The starting design is an antibody Fv, with heavy (HC) and light (LC) variable domains, and the prediction cannot settle how it sits on its target, ABC-three component system middle component 6 from Acinetobacter. All structures and changes in binding described here are computed, not measured.

Target: MLILTERNPDNSLYYLGSRVITFFYENNQEFYITELYSLISQEINLPFHRFILTLDWLFMLGIISDSHSGKVSLCI

Starting design: VH: EVQLVESGGGLVQPKGSLKLSCAASGFTFSNFAMNWVRQAPGKGLEWVARIQDEIESYVTYYADSVKDRFTISRDDSQSMLYLQMNNLKTEDTAMYYCVRSSVTYWGQGTSVTVSS VL: DIQMTQSPASLSASVGETVTITCRASGNIYIELAWFQQKQGKSPQLLVYNANFLADGVPSRFSGSGSGTQYSLKINSLQPEDFGSYYCQHDGDDSLTFGGGTKLEIK

This is the structural model for those sequences.
């Protein structure tokens, strides 16, 4: 998702972003990317391409960050 | 535990109709795309139809072999999946499975026999 | 459209042997691949999801691997209950795609 784009034609991407954030709040921990994908995909139908796009978007917004161990967590 | 229980199969004559049902439990049904998959006796697995979840606006897809004859539908409030089969042909004879999309789980199947 | 090519179509092996079944996708499926076991007269049962994660209750002698277009199911130290048919499956955007299956028979 380009930040300057005024339209996101896929409302499911916004929903997926909110579900990823909610998952982090509910679990309050950090995860490896593949671990995160496998856990979230058990709860909702989540194509891997959309998951990667969602993570990229959340990284760009500063909502999530990586750690030195190669895990991902929320930025508080 | 994820459970999918199909019903509504039986013996039907060609050009007849039948409606299959699948009761789902053990997961949030509305979060998953759902499928029907069939297996003719002694044959491999053939995907039949798919209905997306609410986020994807319940969009439906059909195999060419069943298009315009079969209709997939769902009732999220009852956690039910359906397959309305019209104008049945002998080649539709198979075990029909209710199948959740990823992570994939299978029901036990319901048998449909189309024979004169 | 993604096509799944599963091999071998049949395989004979003895209890205690290790076997490997492979699936090749016609395009990158990004670990969106599952493996199923189907015993005669039964429905398919999930073994592996997302290429390499074991489903609950599946013995650790089963393992999945692969990425991109090449995926494998390995069964270590075969047990009598492991004989049956195995299928790979890709869950695409609009449909499910299945490999042709592998019948695993006792030698």
């Amino acid at each position: 998702m380009l930040i300057l784009t005024e339209r996101n034609p896929d409302n499911s991407l916004y929903y997926l972003g909110s579900r990823v954030i909610t998952f982090f709040y509910e679990n309050n921990q950090e995860f490896y990317i593949t671990e995160l994908y496998s856990l979230i995909s058990q709860e909702i139908n989540l194509p891997f391409h959309r998951f990667i796009l969602t993570l990229d978007w959340l990284f760009m917004l500063g909502i999530i960050s990586d750690s030195h161990s190669g895990k991902v967590s929320l930025c508080i | 535990e994820v459970q999918l229980v199909e019903s509504g199969g039986g013996l039907v004559q060609p050009k007849g109709s039948l409606k299959l049902s699948c009761a789902a439990s053990g997961f949030t049904f509305s979060n998953f795309a759902m499928n029907w998959v069939r297996q003719a006796p002694g044959k491999g697995l053939e995907w039949v139809a798919r209905i997306q979840d609410e986020i994807e606006s319940y969009v439906t897809y059909y195999a060419d072999s069943v298009k315009d004859r079969f209709t997939i539908s769902r009732d999220d409030s009852q956690s039910m999946l359906y397959l309305q089969m019209n104008n049945l042909k002998t080649e539709d004879t198979a075990m029909y499975y209710c199948v959740r999309s990823s992570v994939t789980y299978w029901g036990q199947g319901t048998s449909v026999t189309v024979s004169s | 459209d993604i096509q799944m090519t599963q091999s071998p179509a049949s395989l004979s092996a003895s209890v205690g042997e290790t076997v490997t079944i492979t699936c090749r996708a016609s395009g990158n499926i990004y670990i969106e691949l599952a493996w199923f076991q189907q015993k005669q007269g039964k429905s398919p049962q999930l073994l592996v999801y997302n290429a390499n994660f074991l489903a609950d209750g599946v013995p650790s002698r089963f393992s999945g691997s692969g990425s991109g277009t090449q995926y494998s199911l390995k069964i270590n130290s075969l047990q009598p209950e492991d004989f049956g048919s195995y299928y790979c499956q890709h869950d695409g955007d609009d449909s499910l795609t299945f490999g042709g299956g592998t019948k695993l028979e006792i030698k």

Numbering is sequential along each chain. Binder residues carry HC or LC; unlabelled ones are the target's. Each candidate is built on and compared with the baseline, the best design so far.

The first candidate combines HC Asn31→Asp, HC Ile55→Trp and LC Tyr30→Ile, and is a better predicted binder. A defined pose appears. In CDR-H1, HC Asp31 pairs its negative charge with Arg19, hydrogen-bonds to Tyr15, touches Ile44 and makes a backbone hydrogen bond with Asn45. The broad ring of HC Trp55 in CDR-H2 covers Asn11, Ser12 and Tyr15, while LC Ile30 in CDR-L1 meets hydrophobic Phe48. All three edits enter the baseline and share the credit.

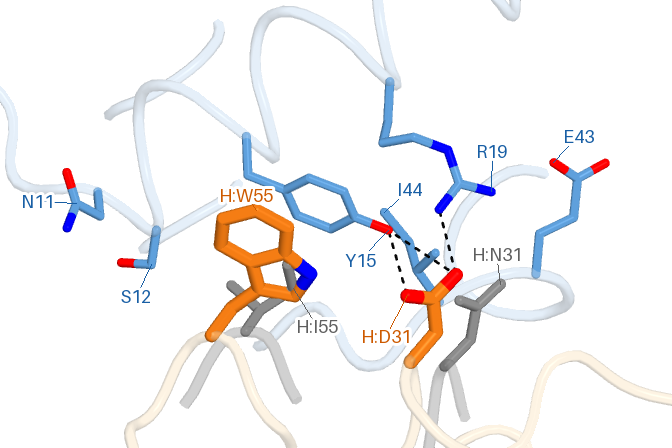
HC Asn31→Asp and HC Ile55→Trp near Ser12, Tyr15 and Arg19, with old side chains gray, new ones orange and target residues blue. These views use one predicted model apiece and draw its polar contacts as dashes; the text counts only contacts that most of the models share.

HC Val103→Lys with LC Glu32→His gives a poorer predicted binder, with no reliable pose. HC Val103 in CDR-H3 lies against Gln42 and bonds backbone to backbone with Ser41, a place that may not suit a long, charged lysine. LC Glu32 hydrogen-bonds to Tyr37 and the Phe48 backbone, which histidine may not reach.

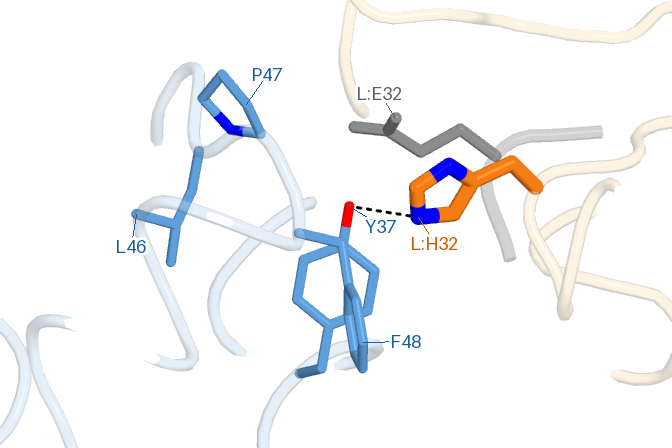
LC Glu32→His beside Tyr37 and Phe48.

Together, HC Asp31→Arg, HC Glu56→Asp and HC Ser101→Gly make a poorer predicted binder. Its placement is uncertain, but the charge reversal is a natural suspect, since it would replace the salt bridge to Arg19 with repulsion. The other edits shorten HC Glu56, which engages Ser12 and Arg50, and loosen CDR-H3 beside Asn45.

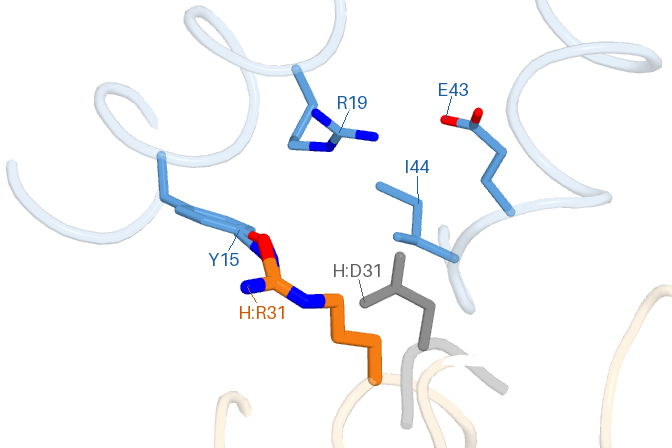
HC Asp31→Arg near Tyr15 and Arg19.

The candidate with LC Ile31→Tyr and LC Asp93→Asn is a poorer predicted binder and lacks a settled pose. LC Ile31 nestles against Thr34, Tyr37 and Phe48, where a tyrosine ring may fit badly. In CDR-L3, asparagine keeps the shape of LC Asp93, which touches Pro47, but drops its charge.

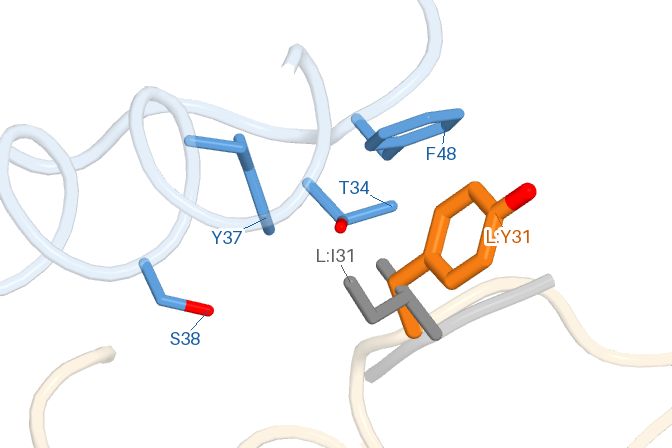
LC Ile31→Tyr overlaid on the baseline pose, near Thr34, Tyr37 and Phe48.

HC Arg100→Leu, LC Tyr49→Asn and LC Asp93→Trp yield a poorer predicted binder that cannot be placed with confidence. HC Arg100 only grazes Gln42, whereas the framework residue LC Tyr49 hydrogen-bonds to it and leans on Ser38. Asparagine probably cannot span that distance, and tryptophan adds considerable bulk beside Pro47.

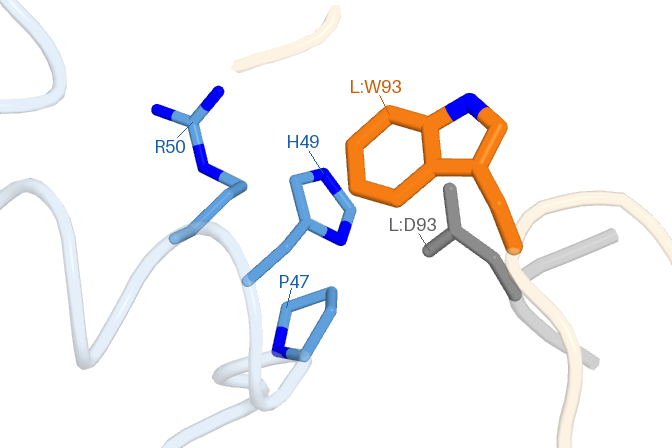
LC Asp93→Trp near Pro47, His49 and Arg50.

With HC Phe32→Thr, HC Ser101→Asn and LC Ile31→Phe, the design is a far poorer predicted binder, and its pose is unresolved. The ring of HC Phe32 lies along Gln42, Glu43, Ile44 and Asn45, a surface threonine is unlikely to cover. The other edits enlarge side chains beside Asn45 and Phe48, so crowding may contribute.

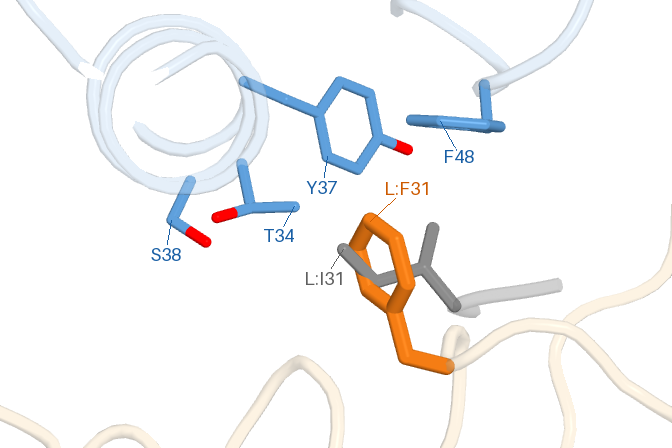
LC Ile31→Phe beside Thr34, Tyr37 and Phe48.

Next come HC Ser101→Ala, LC Ile31→Leu and LC Phe53→Ile, giving a poorer predicted binder without a dependable pose. Alanine removes a hydroxyl near Asn45, leucine moves the branch point facing Tyr37 and Phe48, and isoleucine replaces the flat CDR-L2 ring against Ser38. The LC edits preserve hydrophobicity, so shape may matter too.

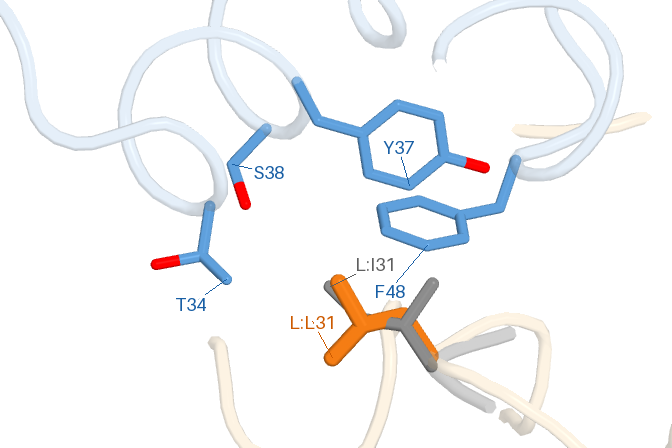
LC Ile31→Leu beside Thr34, Tyr37 and Phe48.

A far poorer predicted binder results from HC Asp53→Gly, HC Arg100→Ala and LC Phe53→Glu. No clear pose remains. The HC residues only brush Asn45 and Gln42, so their contacts explain little. The LC edit trades the ring on Ser38 for an acid that Glu35 may repel.

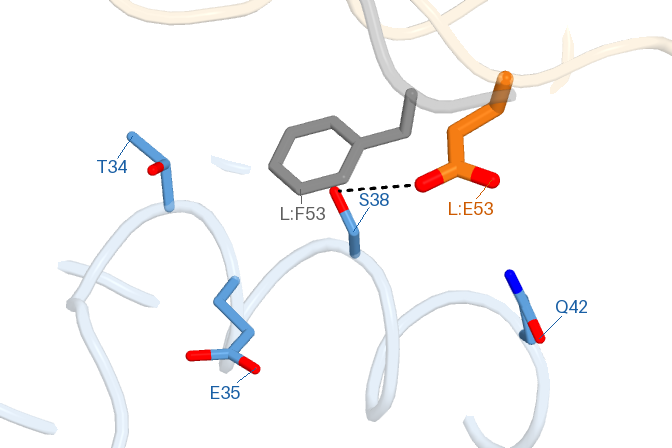
LC Phe53→Glu near Glu35 and Ser38.

Pairing HC Glu56→Asp with LC Phe53→Trp gives a comparable predicted binder. The shorter HC Asp56 keeps the salt bridge to Arg50 but loses its other contact there and the hydrogen bond to Ser12. LC Trp53 extends to Glu35 and hydrogen-bonds to Ser38, and LC Asp93 gains a bond to His49. Gains and losses may cancel, and the baseline stays.

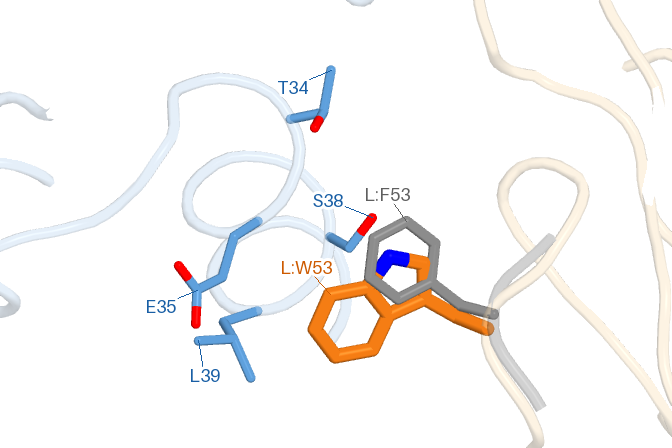
LC Phe53→Trp near Glu35, Ser38 and Leu39.

The combination of HC Ser102→Val, LC Ile31→Val and LC Phe53→Ile is a far poorer predicted binder, with uncertain placement. HC Ser102 sits at the edge of contact with Ser41, Ile44 and Asn45, where a branched, nonpolar group may intrude. The LC edits plausibly reduce coverage of Tyr37, Phe48 and Ser38.

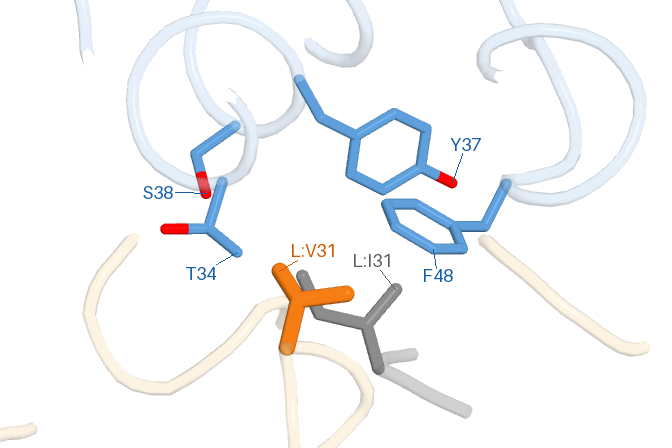
LC Ile31→Val beside Thr34, Tyr37 and Phe48.

HC Phe32→His, HC Gln52→Glu and HC Trp55→Pro produce a poorer predicted binder whose pose is undefined. Histidine offers Ile44 a smaller, more polar ring, and glutamate adds charge near Asn45. Proline removes the aromatic surface over Ser12 and Tyr15 and may also bend CDR-H2.

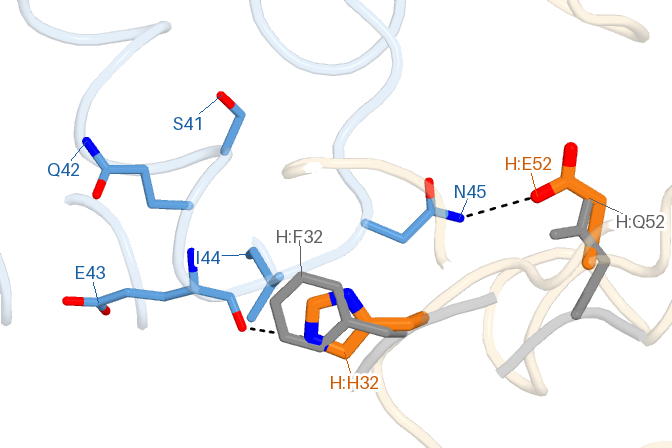
HC Phe32→His and HC Gln52→Glu near the stretch from Ser41 to Asn45.

Combining HC Asp53→Tyr with LC Phe53→Trp gives a far better predicted binder. Where HC Asp53 hardly reaches Asn45, the longer tyrosine rests on it and hydrogen-bonds to its backbone. LC Trp53 spreads from Ser38 to Glu35 and Leu39. The HC Ser102 backbone also gains a bond to Asn45, although LC Asn50 loses one to Ser41 and HC Glu56 lies less closely against Arg50. The earlier tie with LC Trp53 points toward the tyrosine, but neither edit is tested alone. Both join the baseline.

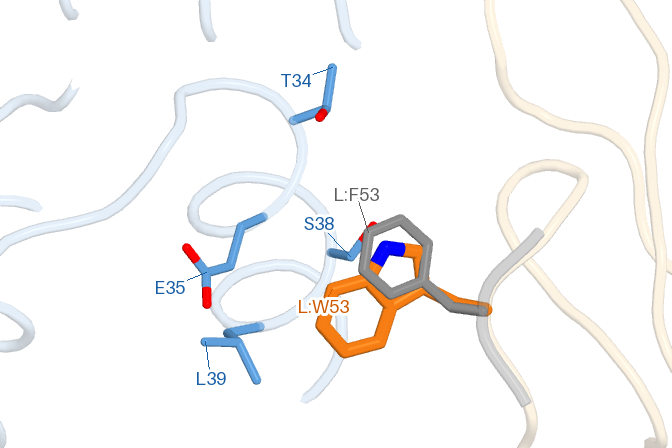
LC Phe53→Trp against Glu35, Ser38 and Leu39.

The candidate carrying HC Glu56→Met, HC Ser57→Tyr and LC Ile30→Arg is a poorer predicted binder. In this baseline HC Glu56 forms salt bridges with Arg7 and Arg50; neutral methionine merely rests against Arg50. HC Tyr57 trades a faint contact with Arg7 for faint ones with Asn11 and Ser12. LC Arg30 still meets Phe48, now joined by LC Glu32. The lost charge pairing is the likeliest cost.

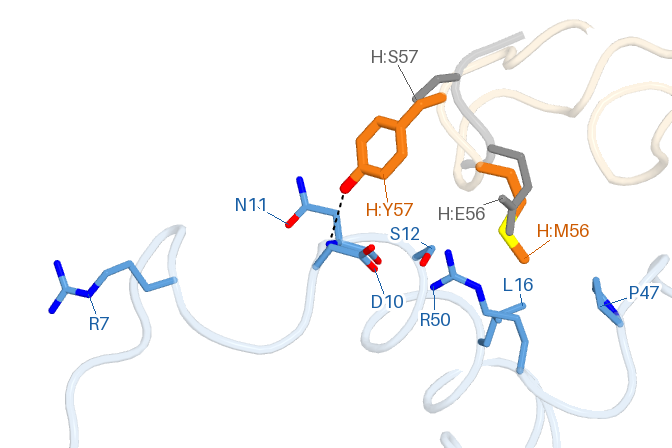
HC Glu56→Met and HC Ser57→Tyr near Arg7, Asn11, Ser12 and Arg50.

With HC Ala33→Arg, HC Glu56→Asp and HC Ser101→Pro comes a better predicted binder. HC Ala33 and HC Ser101 only skim Asn45. Now arginine hydrogen-bonds to it and reaches Pro47, while proline sits against it and may stiffen CDR-H3. HC Asp56 keeps Arg50 but gives up Arg7, and HC Trp55 leaves Asn11. New hydrogen bonds join LC Asp91 to Asn45, LC Asn50 to Ser41 and LC Asp93 to His49. A closer fit around Asn45 probably outweighs the losses, and all three edits carry forward.

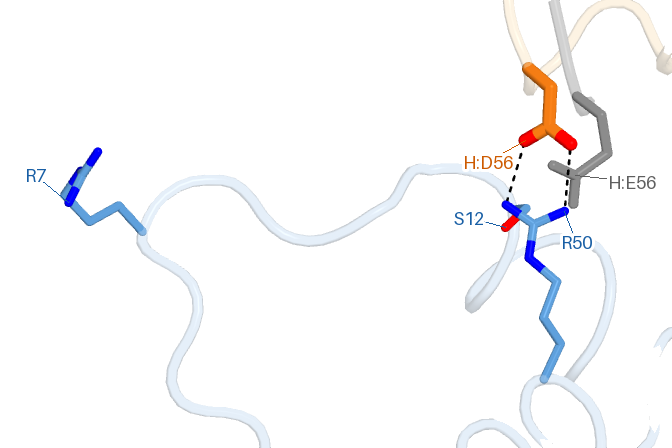
HC Glu56→Asp near Arg7, Ser12 and Arg50.

HC Pro101→Phe, LC Glu32→Leu and LC Tyr49→Arg make a far poorer predicted binder with no trustworthy pose. Phenylalanine may crowd Asn45, and leucine's side chain cannot accept a hydrogen bond from the Phe48 backbone. Arginine replaces the tyrosine that rests on Ser38 and bonds to its backbone and to Gln42.

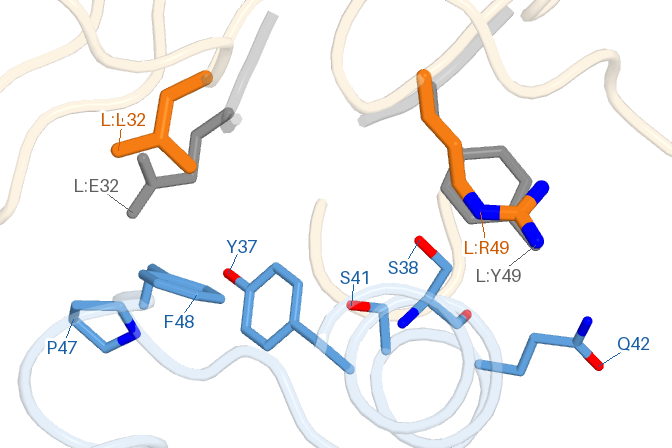
LC Glu32→Leu and LC Tyr49→Arg overlaid on the baseline pose, near Ser38, Gln42 and Phe48.

Applying HC Asp31→Ser, LC Glu32→Gly and LC Asp91→Glu gives a far poorer predicted binder, and the placement becomes unclear. Serine cannot form the salt bridge with Arg19, and glycine has no side chain to reach the Phe48 backbone. The longer glutamate may disturb the bond from LC Asp91 to Asn45.

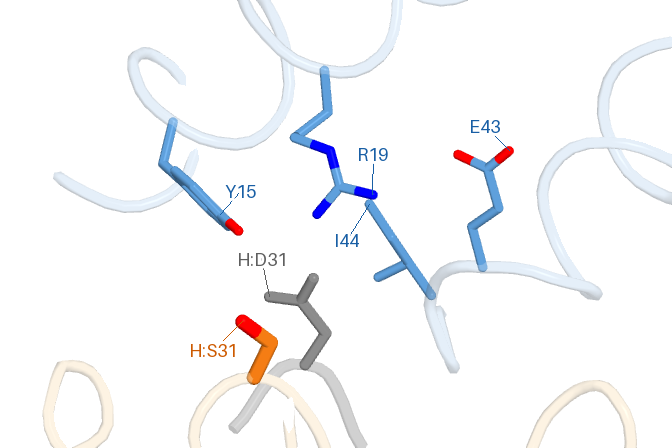
HC Asp31→Ser overlaid on the baseline pose, near Tyr15 and Arg19.

The set HC Phe32→Trp, HC Asp56→Asn and HC Pro101→Lys is a far poorer predicted binder, lacking a defined pose. Tryptophan may not match the space phenylalanine fills along Glu43, Ile44 and Asn45. Asparagine removes the charge facing Arg50, and lysine puts a long, flexible chain where proline meets Asn45.

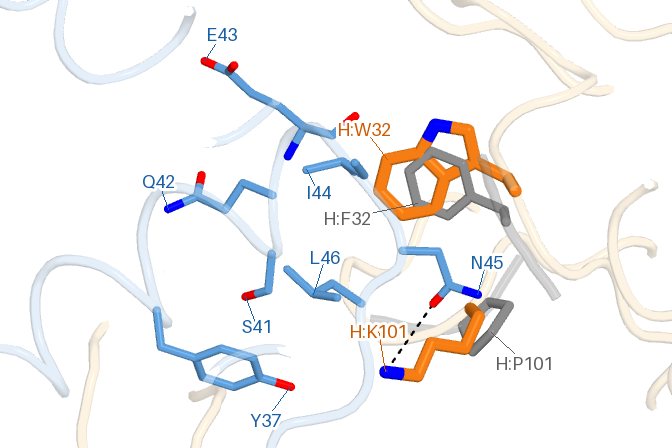
HC Phe32→Trp and HC Pro101→Lys near Glu43, Ile44 and Asn45.

HC Arg33→Ala, HC Pro101→Thr and LC Ile31→Asp give a far poorer predicted binder with an unsettled pose. Alanine gives up arginine's hold on Asn45 and Pro47, and threonine removes the ring beside Asn45. Earlier baselines hold a pose with HC Ala33, so that reversion alone seems an incomplete explanation. Placing an acid against Tyr37 and Phe48 is probably costly.

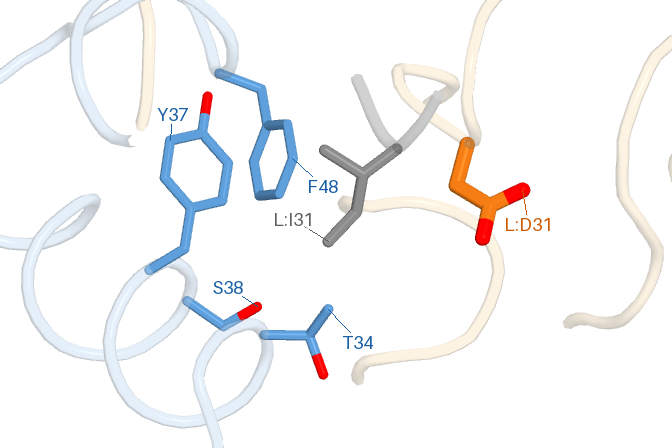
LC Ile31→Asp overlaid on the baseline pose, near Thr34, Tyr37 and Phe48.

The best design overall carries HC Asp31, Arg33, Tyr53, Trp55, Asp56 and Pro101, with LC Ile30 and Trp53. It is a far better predicted binder than the start, and its interface is modelled with confidence.

Final design: VH: EVQLVESGGGLVQPKGSLKLSCAASGFTFSDFRMNWVRQAPGKGLEWVARIQYEWDSYVTYYADSVKDRFTISRDDSQSMLYLQMNNLKTEDTAMYYCVRPSVTYWGQGTSVTVSS VL: DIQMTQSPASLSASVGETVTITCRASGNIIIELAWFQQKQGKSPQLLVYNANWLADGVPSRFSGSGSGTQYSLKINSLQPEDFGSYYCQHDGDDSLTFGGGTKLEIK

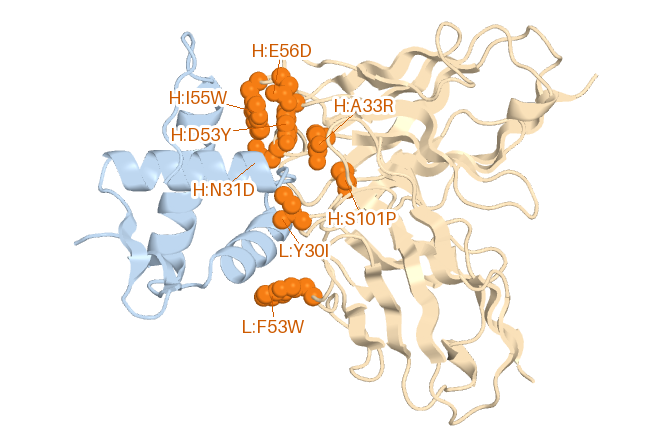
The final complex, with the target pale blue, the binder pale orange and side chains that differ from the start as orange spheres.

Because the edits come in groups, the lessons for single positions are inferences. Above all, the predictions favor surrounding the target's Asn45 loop: hydrogen bonds from HC Arg33, HC Tyr53, LC Asp91 and the backbones of HC Asp31 and HC Ser102, with the rings of HC Phe32 and HC Pro101 alongside. They also favor acids facing the target's arginines, HC Asp31 for Arg19 and either aspartate or glutamate at HC 56 for Arg50.

On the flanks, the predictions favor aromatic cover from HC Trp55 over Ser12 and Tyr15, and from LC Tyr49 and LC Trp53 around Ser38. Phe48 suits isoleucines at LC 30 and 31, with LC Glu32 bonding to its backbone. They argue against neutralizing or reversing these acids, shrinking the aromatics, putting long or bulky side chains at HC 101, and replacing HC Phe32 or LC Ile31, where even close chemical relatives appear only in poorer predicted binders.